Target, a DUF4926 domain-containing protein from Chloroflexota: MAQESRPDDFVSLQDVPEGTKVRMADGVIAEVTANPRDGGWLFIRFVEYPEDPSRVGEDDMVFCTDVLGVV

Starting nanobody binder, numbered sequentially along its chain: QVQLVESGGGLVQAGGSLRLSCAASGLTGRVLARGWFRQAPGKEREFVAAILDNGRTKYADSVKGRFTISRDNSKNTQYLQMNSLKPEDTAVYYCAAAVVDEDNGGDARDYWGQGTQVTVSS

All structures and outcomes here were computed rather than measured, with each mutation judged by how a prediction model rated the interface.

## Candidate 1

The mutation was A to F at position 108 in the binder's CDR3, where alanine rested against target A34, N35 and P36. The candidate was predicted to bind more weakly, so the starting design remained the baseline. It could not be placed reliably on the target, leaving only the guess that the ring was too large for this spot.

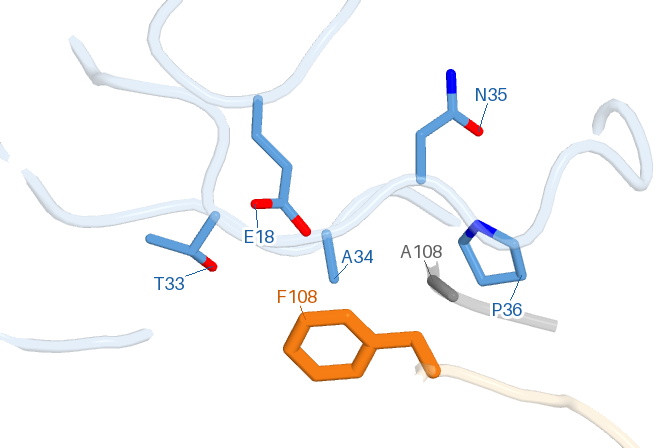
A to F at position 108 near target A34, N35 and P36, with the old side chain gray, the new one orange and target residues blue. Each close-up shows one of several predicted models, with close polar atoms joined by dashes; a bond that most other predictions lack is treated as absent in the text.

## Candidate 2

CDR3 was changed from D to Y at position 110. The aspartate lay against target P36, D38 and W41, hydrogen bonding to W41 but sitting near the like charge of D38. The modelled interface deteriorated sharply, and the mutation was dropped. No dependable pose emerged; tyrosine's bulk may have outweighed any relief from removing the charge.

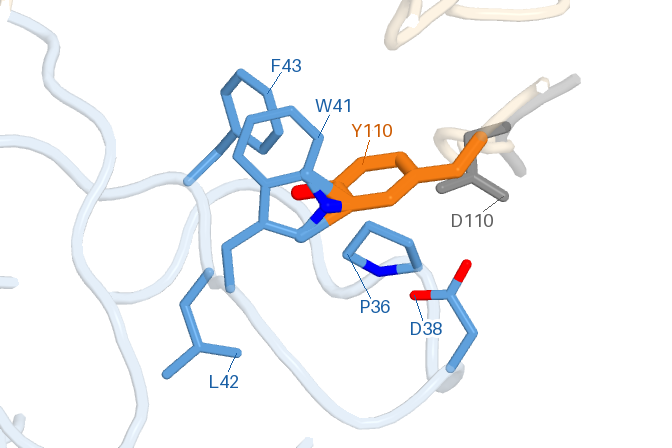
D to Y at position 110, with target P36, D38, W41 and F43.

## Candidate 3

A to F at position 108 was paired with D to N at position 110. The alanine had touched target A34, N35 and P36, and the aspartate target P36, D38 and W41. The pair was computed to be unfavorable and was not kept. Binder F108 no longer reached target P36, while binder N110 hydrogen bonded to target D38 and W41. Phenylalanine had been unfavorable alone, making it the likelier cause.

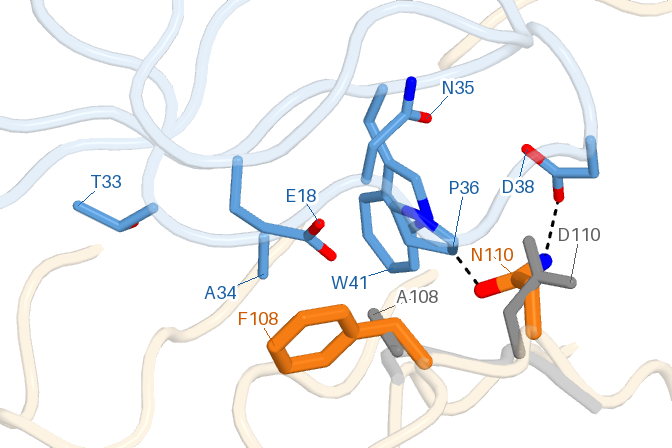
A to F at position 108 and D to N at position 110, with target A34, N35, P36, D38 and W41.

## Candidate 4

The mutation was G to E at position 106, a CDR3 residue that only grazed target E18. Predicted binding was essentially unchanged, and the baseline stood. Glutamate also just brushed E18, suggesting that the position was too peripheral for the added charge to matter.

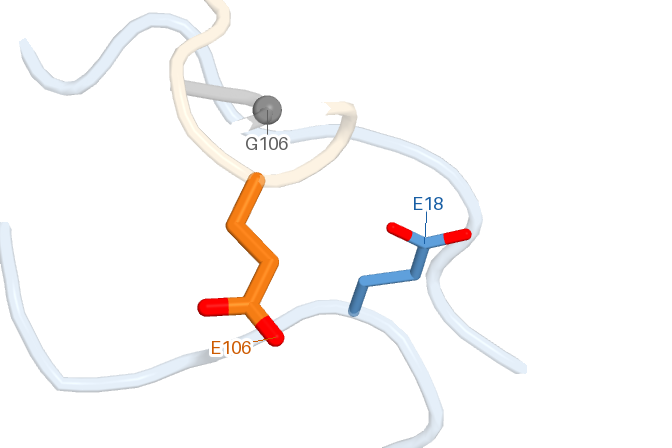
G to E at position 106 near target E18, with the old binder laid onto the new pose.

## Candidate 5

R to K at position 56 in CDR2 came with R to Y at position 109 in CDR3. Binder R56 formed salt bridges with target E58 and D60, close to the positive target R55, whereas binder R109 scarcely reached target P36. This candidate was predicted to bind more tightly and became the baseline.

Lysine kept the salt bridges and leaned on target D60, still near R55, and tyrosine remained at the margin. Binder A50 gained contact with target M61, while binder A33 lost target W41. Lysine may have fitted the acidic patch better, but neither mutation could be credited separately.

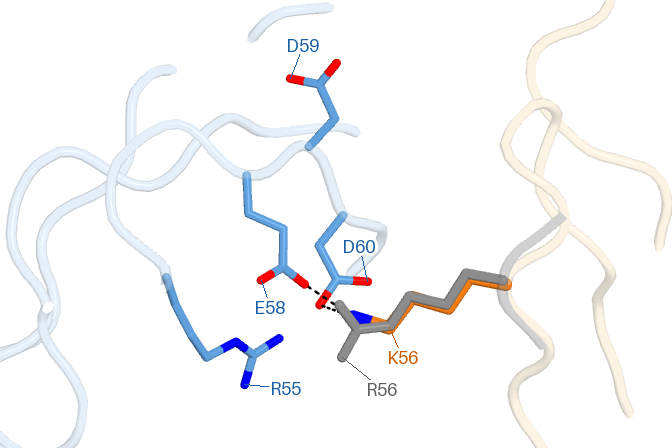
R to K at position 56, with target R55, E58, D59 and D60.

## Candidate 6

In CDR3, V to I at position 100 enlarged a side chain in faint contact with target A34. The modelled interface held about level, and valine was retained. Isoleucine found no consistent partner, so its extra carbon probably had nothing to contribute.

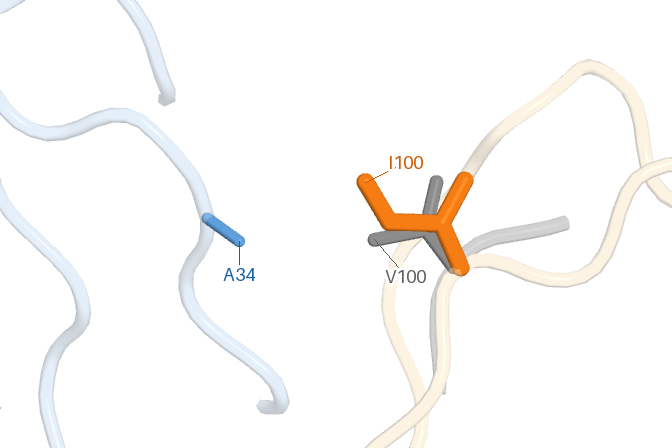
V to I at position 100, with target A34.

## Candidate 7

D to N at position 110 was made on its own. The aspartate still touched target P36, D38 and W41, with a hydrogen bond to W41 and its charge close to that of D38. The mutation was predicted to strengthen binding and joined K56 and Y109 in the baseline.

Asparagine preserved the packing and the bond to W41, and added a hydrogen bond to the backbone of target D38. Binder A33 and A50 came against target W41, with A50 leaving target M61, and binder F37 reached target G39. The neutral amide likely removed repulsion and supplied a hydrogen bond donor with almost no change in shape.

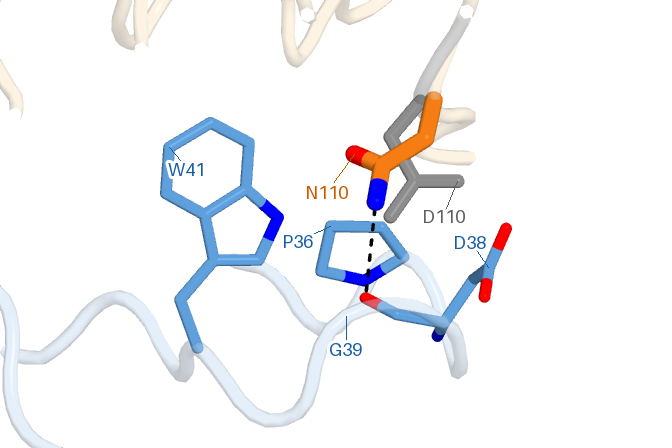
D to N at position 110, with target P36, D38, G39 and W41.

## Candidate 8

A to M at position 50 in CDR2 was combined with N to W at position 110. Both old residues touched target W41, and the asparagine hydrogen bonded to it and to the target D38 backbone. The combination was computed to be strongly unfavorable and was discarded. Methionine met target M61 instead, while tryptophan spread over target P36, D38, F43 and M61 without those hydrogen bonds. Either enlargement could have disturbed the fit around W41.

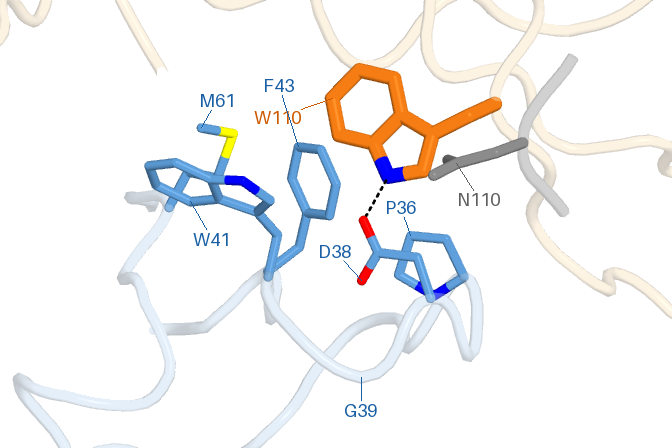
N to W at position 110, with target P36, D38, W41, F43 and M61.

## Candidate 9

K to R at position 56 accompanied A to F at position 108. The lysine bridged to target E58 and D60 and hydrogen bonded to the D59 backbone; the alanine sat on target P36. The candidate was predicted to bind far more weakly than the baseline and was set aside. Its pose was too uncertain to read. Phenylalanine was suspect from earlier, although restoring arginine may also have cost something.

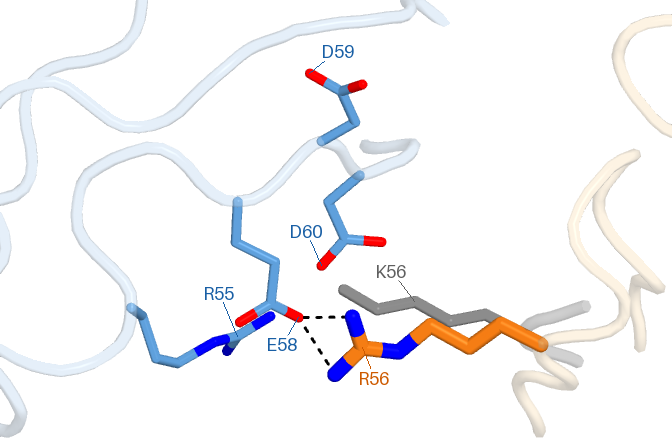
K to R at position 56, with target R55, E58, D59 and D60.

## Candidate 10

N to I at position 54 replaced a CDR2 residue that hydrogen bonded to the backbone of target D59. The modelled interface deteriorated, so asparagine stayed. Isoleucine made no lasting contact with the target, though binder A50 picked up target M61. Loss of the hydrogen bond, which a hydrocarbon side chain cannot supply, was the probable cause.

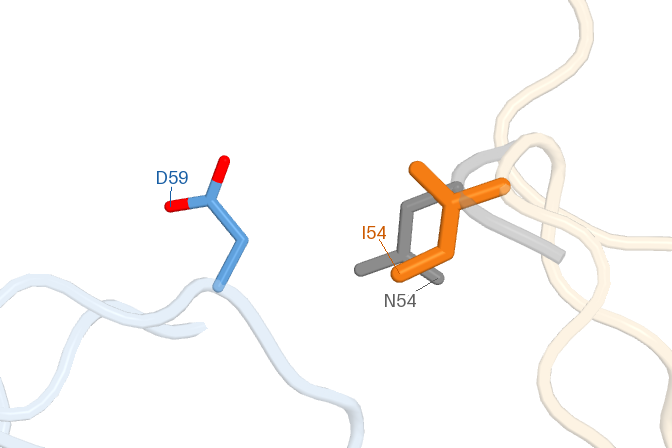
N to I at position 54, with target D59.

## Candidate 11

At the base of CDR3, A to L at position 96 altered a residue lying against target W41. This was predicted to weaken binding and was not adopted. Leucine still touched W41, so the contacts did not explain the result; there may have been too little room for it.

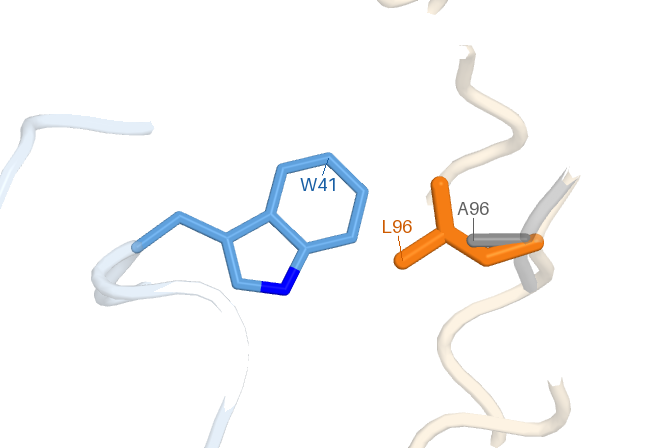
A to L at position 96, with target W41.

## Candidate 12

The mutations were L to Q at position 52 in CDR2 and Y to R at position 109. The leucine lay across target D60 and M61, and the tyrosine skimmed target P36. Together they were computed to be unfavorable, leaving the baseline as it was. Glutamine retained only M61, arginine stayed marginal, and binder N54 lost its bond to target D59. Poorer nonpolar packing at position 52 was a plausible cause, but was not separated from the reversion at 109.

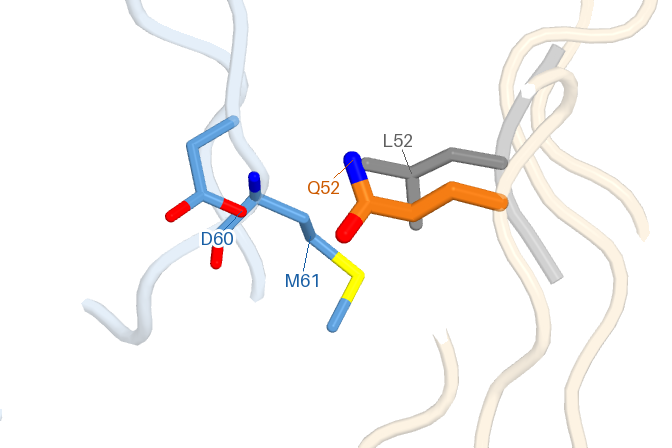
L to Q at position 52, with target D60 and M61.

## Candidate 13

A to G at position 33 removed a CDR1 methyl group nestled against target W41 and F43. The modelled interface deteriorated greatly, and alanine was kept. Glycine hardly reached either ring. Binder A96 lost target W41, and binder N54 and N110 lost their bonds to the target backbone, although binder R45 gained one at target D38. The methyl probably helped seat the wider interface, and glycine's flexibility may have added to the damage.

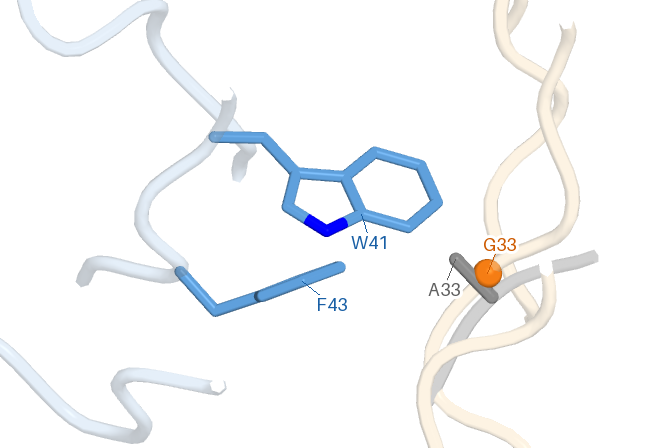
A to G at position 33, with target W41 and F43.

## Candidate 14

The mutation was N to L at position 110, where asparagine touched target P36 and hydrogen bonded to target W41 and the D38 backbone. It was predicted to weaken binding substantially and was rejected. Leucine touched D38 and W41 without hydrogen bonding, and binder A96 came away from target W41. Because leucine is close to asparagine in size, the result suggested that this site needed polarity as well as fit.

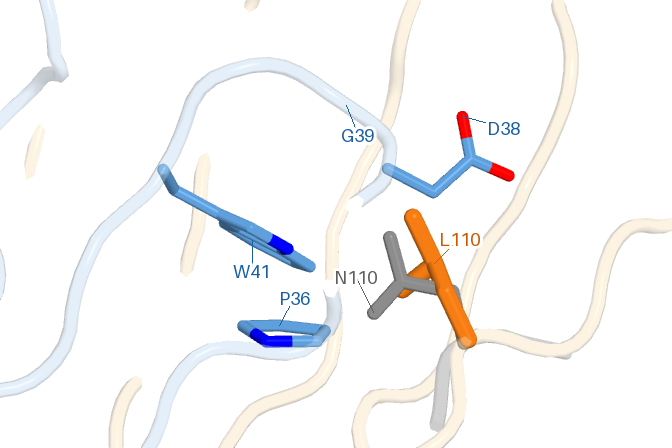
N to L at position 110, with target P36, D38, G39 and W41.

## Candidate 15

K to N at position 56 exchanged the lysine that paired with target E58 and D60 and bonded to the D59 backbone. The candidate was predicted to bind more weakly, and lysine remained. Asparagine made only glancing contact with E58. Short and neutral, it apparently gave up more in salt bridges than it gained by escaping repulsion from target R55.

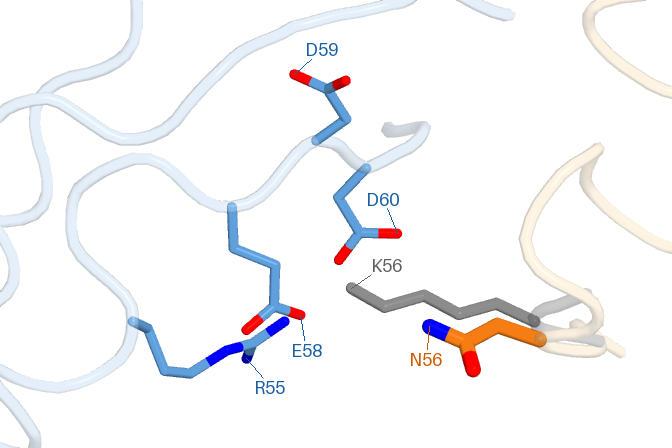
K to N at position 56, with target R55, E58, D59 and D60.

## Candidate 16

L to Q at position 32 in CDR1 was joined by N to I at position 110. The leucine rested on target F43, and the asparagine engaged target P36, D38 and W41. The pair was computed to be highly unfavorable and was dropped. No trustworthy placement was found. Putting a polar group against an aromatic ring and removing a hydrogen bonding amide could each have contributed.

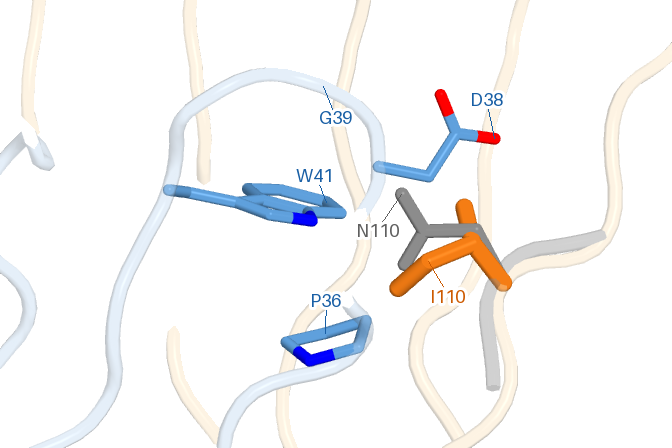
N to I at position 110 near target P36, D38, G39 and W41, with the variant laid onto the earlier design's pose.

## Candidate 17

CDR3 received G to H at position 106 and A to V at position 108. The glycine just brushed target E18, while the alanine touched target P36. The modelled interface deteriorated markedly, and neither mutation was carried forward. Histidine stayed peripheral, and valine contacted target A34 and P36. Binder F37, F47 and N54 lost their contacts with target G39, M61 and D59, respectively. Branched valine may have shifted the binder, though a role for histidine could not be excluded.

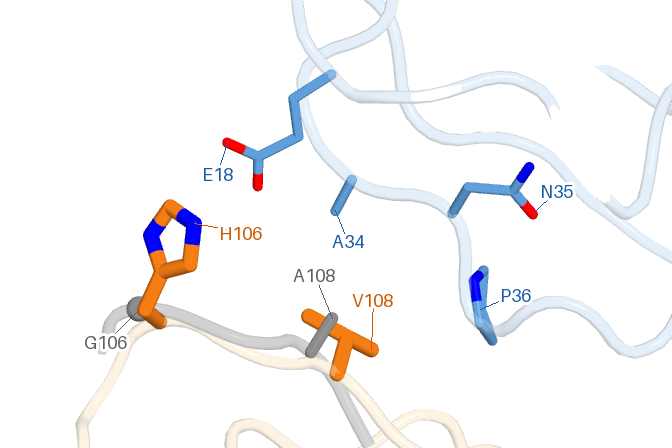
G to H at position 106 and A to V at position 108, with target E18, A34, N35 and P36.

## Candidate 18

N to R at position 54 was tested with A to F at position 108. The old residues had supplied a hydrogen bond to the target D59 backbone and packing against target P36. Much weaker binding was predicted, and the baseline held. The pose was unreliable, so no contacts could explain this, but each position had already responded poorly to a single substitution.

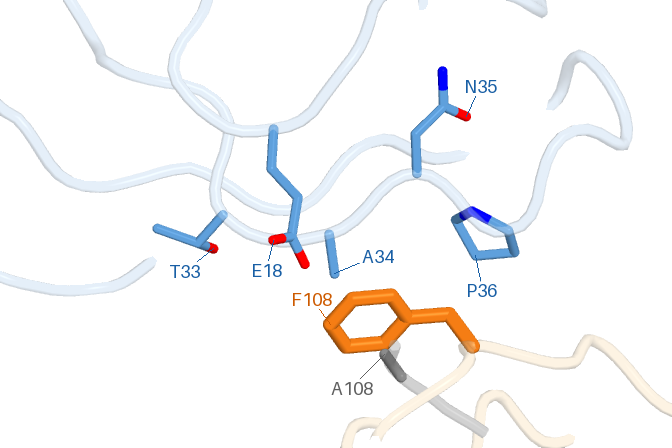
A to F at position 108, with target E18, A34, N35 and P36.

## Candidate 19

A to F at position 108 was made alone on the current baseline, where alanine lay on target P36. The mutation was predicted to weaken binding greatly and was not retained. The ring settled against target E18 and A34 instead of P36. Binder F37 lost target G39, and binder N54 and N110 lost their bonds to the target backbone, although N110 formed a different bond to target D38. These scattered changes suggested that bulk at position 108 pushed the binder out of its seat.

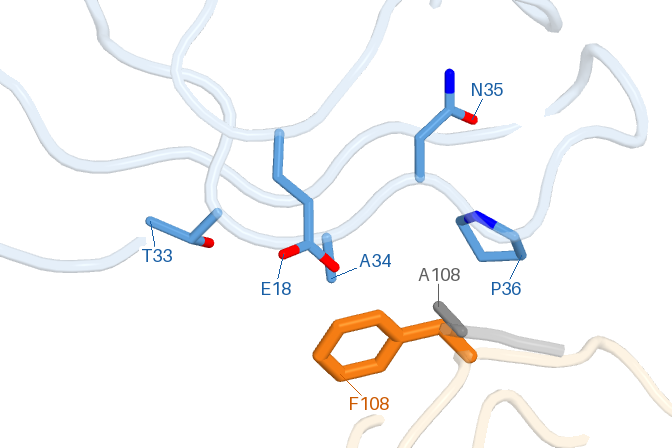
A to F at position 108, with target E18, T33, A34, N35 and P36.

## Resulting design

The best design was candidate 7, carrying R to K at position 56, R to Y at position 109 and D to N at position 110. It was predicted to bind far more tightly than the starting design, with moderate confidence in the modelled interface.

Final sequence: QVQLVESGGGLVQAGGSLRLSCAASGLTGRVLARGWFRQAPGKEREFVAAILDNGKTKYADSVKGRFTISRDNSKNTQYLQMNSLKPEDTAVYYCAAAVVDEDNGGDAYNYWGQGTQVTVSS

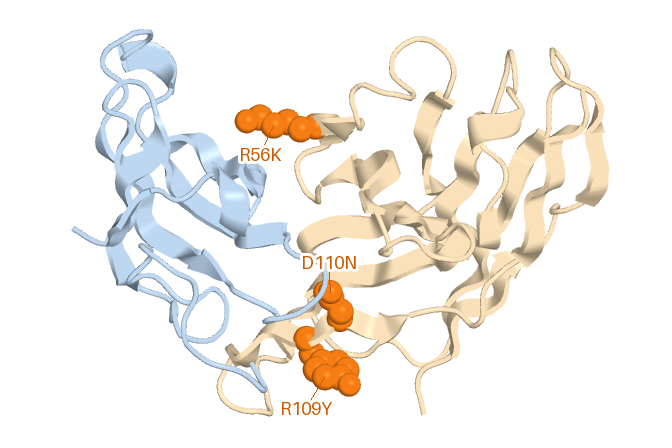
The whole final complex, with the target pale blue, the binder pale orange and side chains that differ from the start as orange spheres.

## What the predictions favored

The modelled interface centered on target W41 and F43, covered by binder L32, A33, F37, A50, A96 and A98. The predictions favored alanine where it was tested here: glycine at 33 was very costly, and leucine at 96 was also unfavorable. Binder F47 lay on target M61 and F63, and binder R45 and W112 engaged target D38, though these framework residues were never varied.

At binder position 110, the preference was for a compact, neutral side chain able to hydrogen bond to target W41 and the D38 backbone. Asparagine outperformed aspartate, and every candidate with an aromatic or aliphatic residue there fared much worse. Binder position 108, against target P36, did best as alanine; phenylalanine was consistently disfavored, while valine was tested only in a pair.

Along target E58 to M61, the predictions favored a long, positive side chain at binder position 56, alongside the salt bridge from binder K58, together with asparagine at 54 and, less certainly, leucine at 52. Single mutations at peripheral positions 100 and 106 made little difference, and the contribution of binder Y109 remained unresolved. The changes to avoid were adding bulk at the closely fitted alanines, removing the methyl at 33, and giving up the hydrogen bonds or salt bridges at 54, 56 and 110.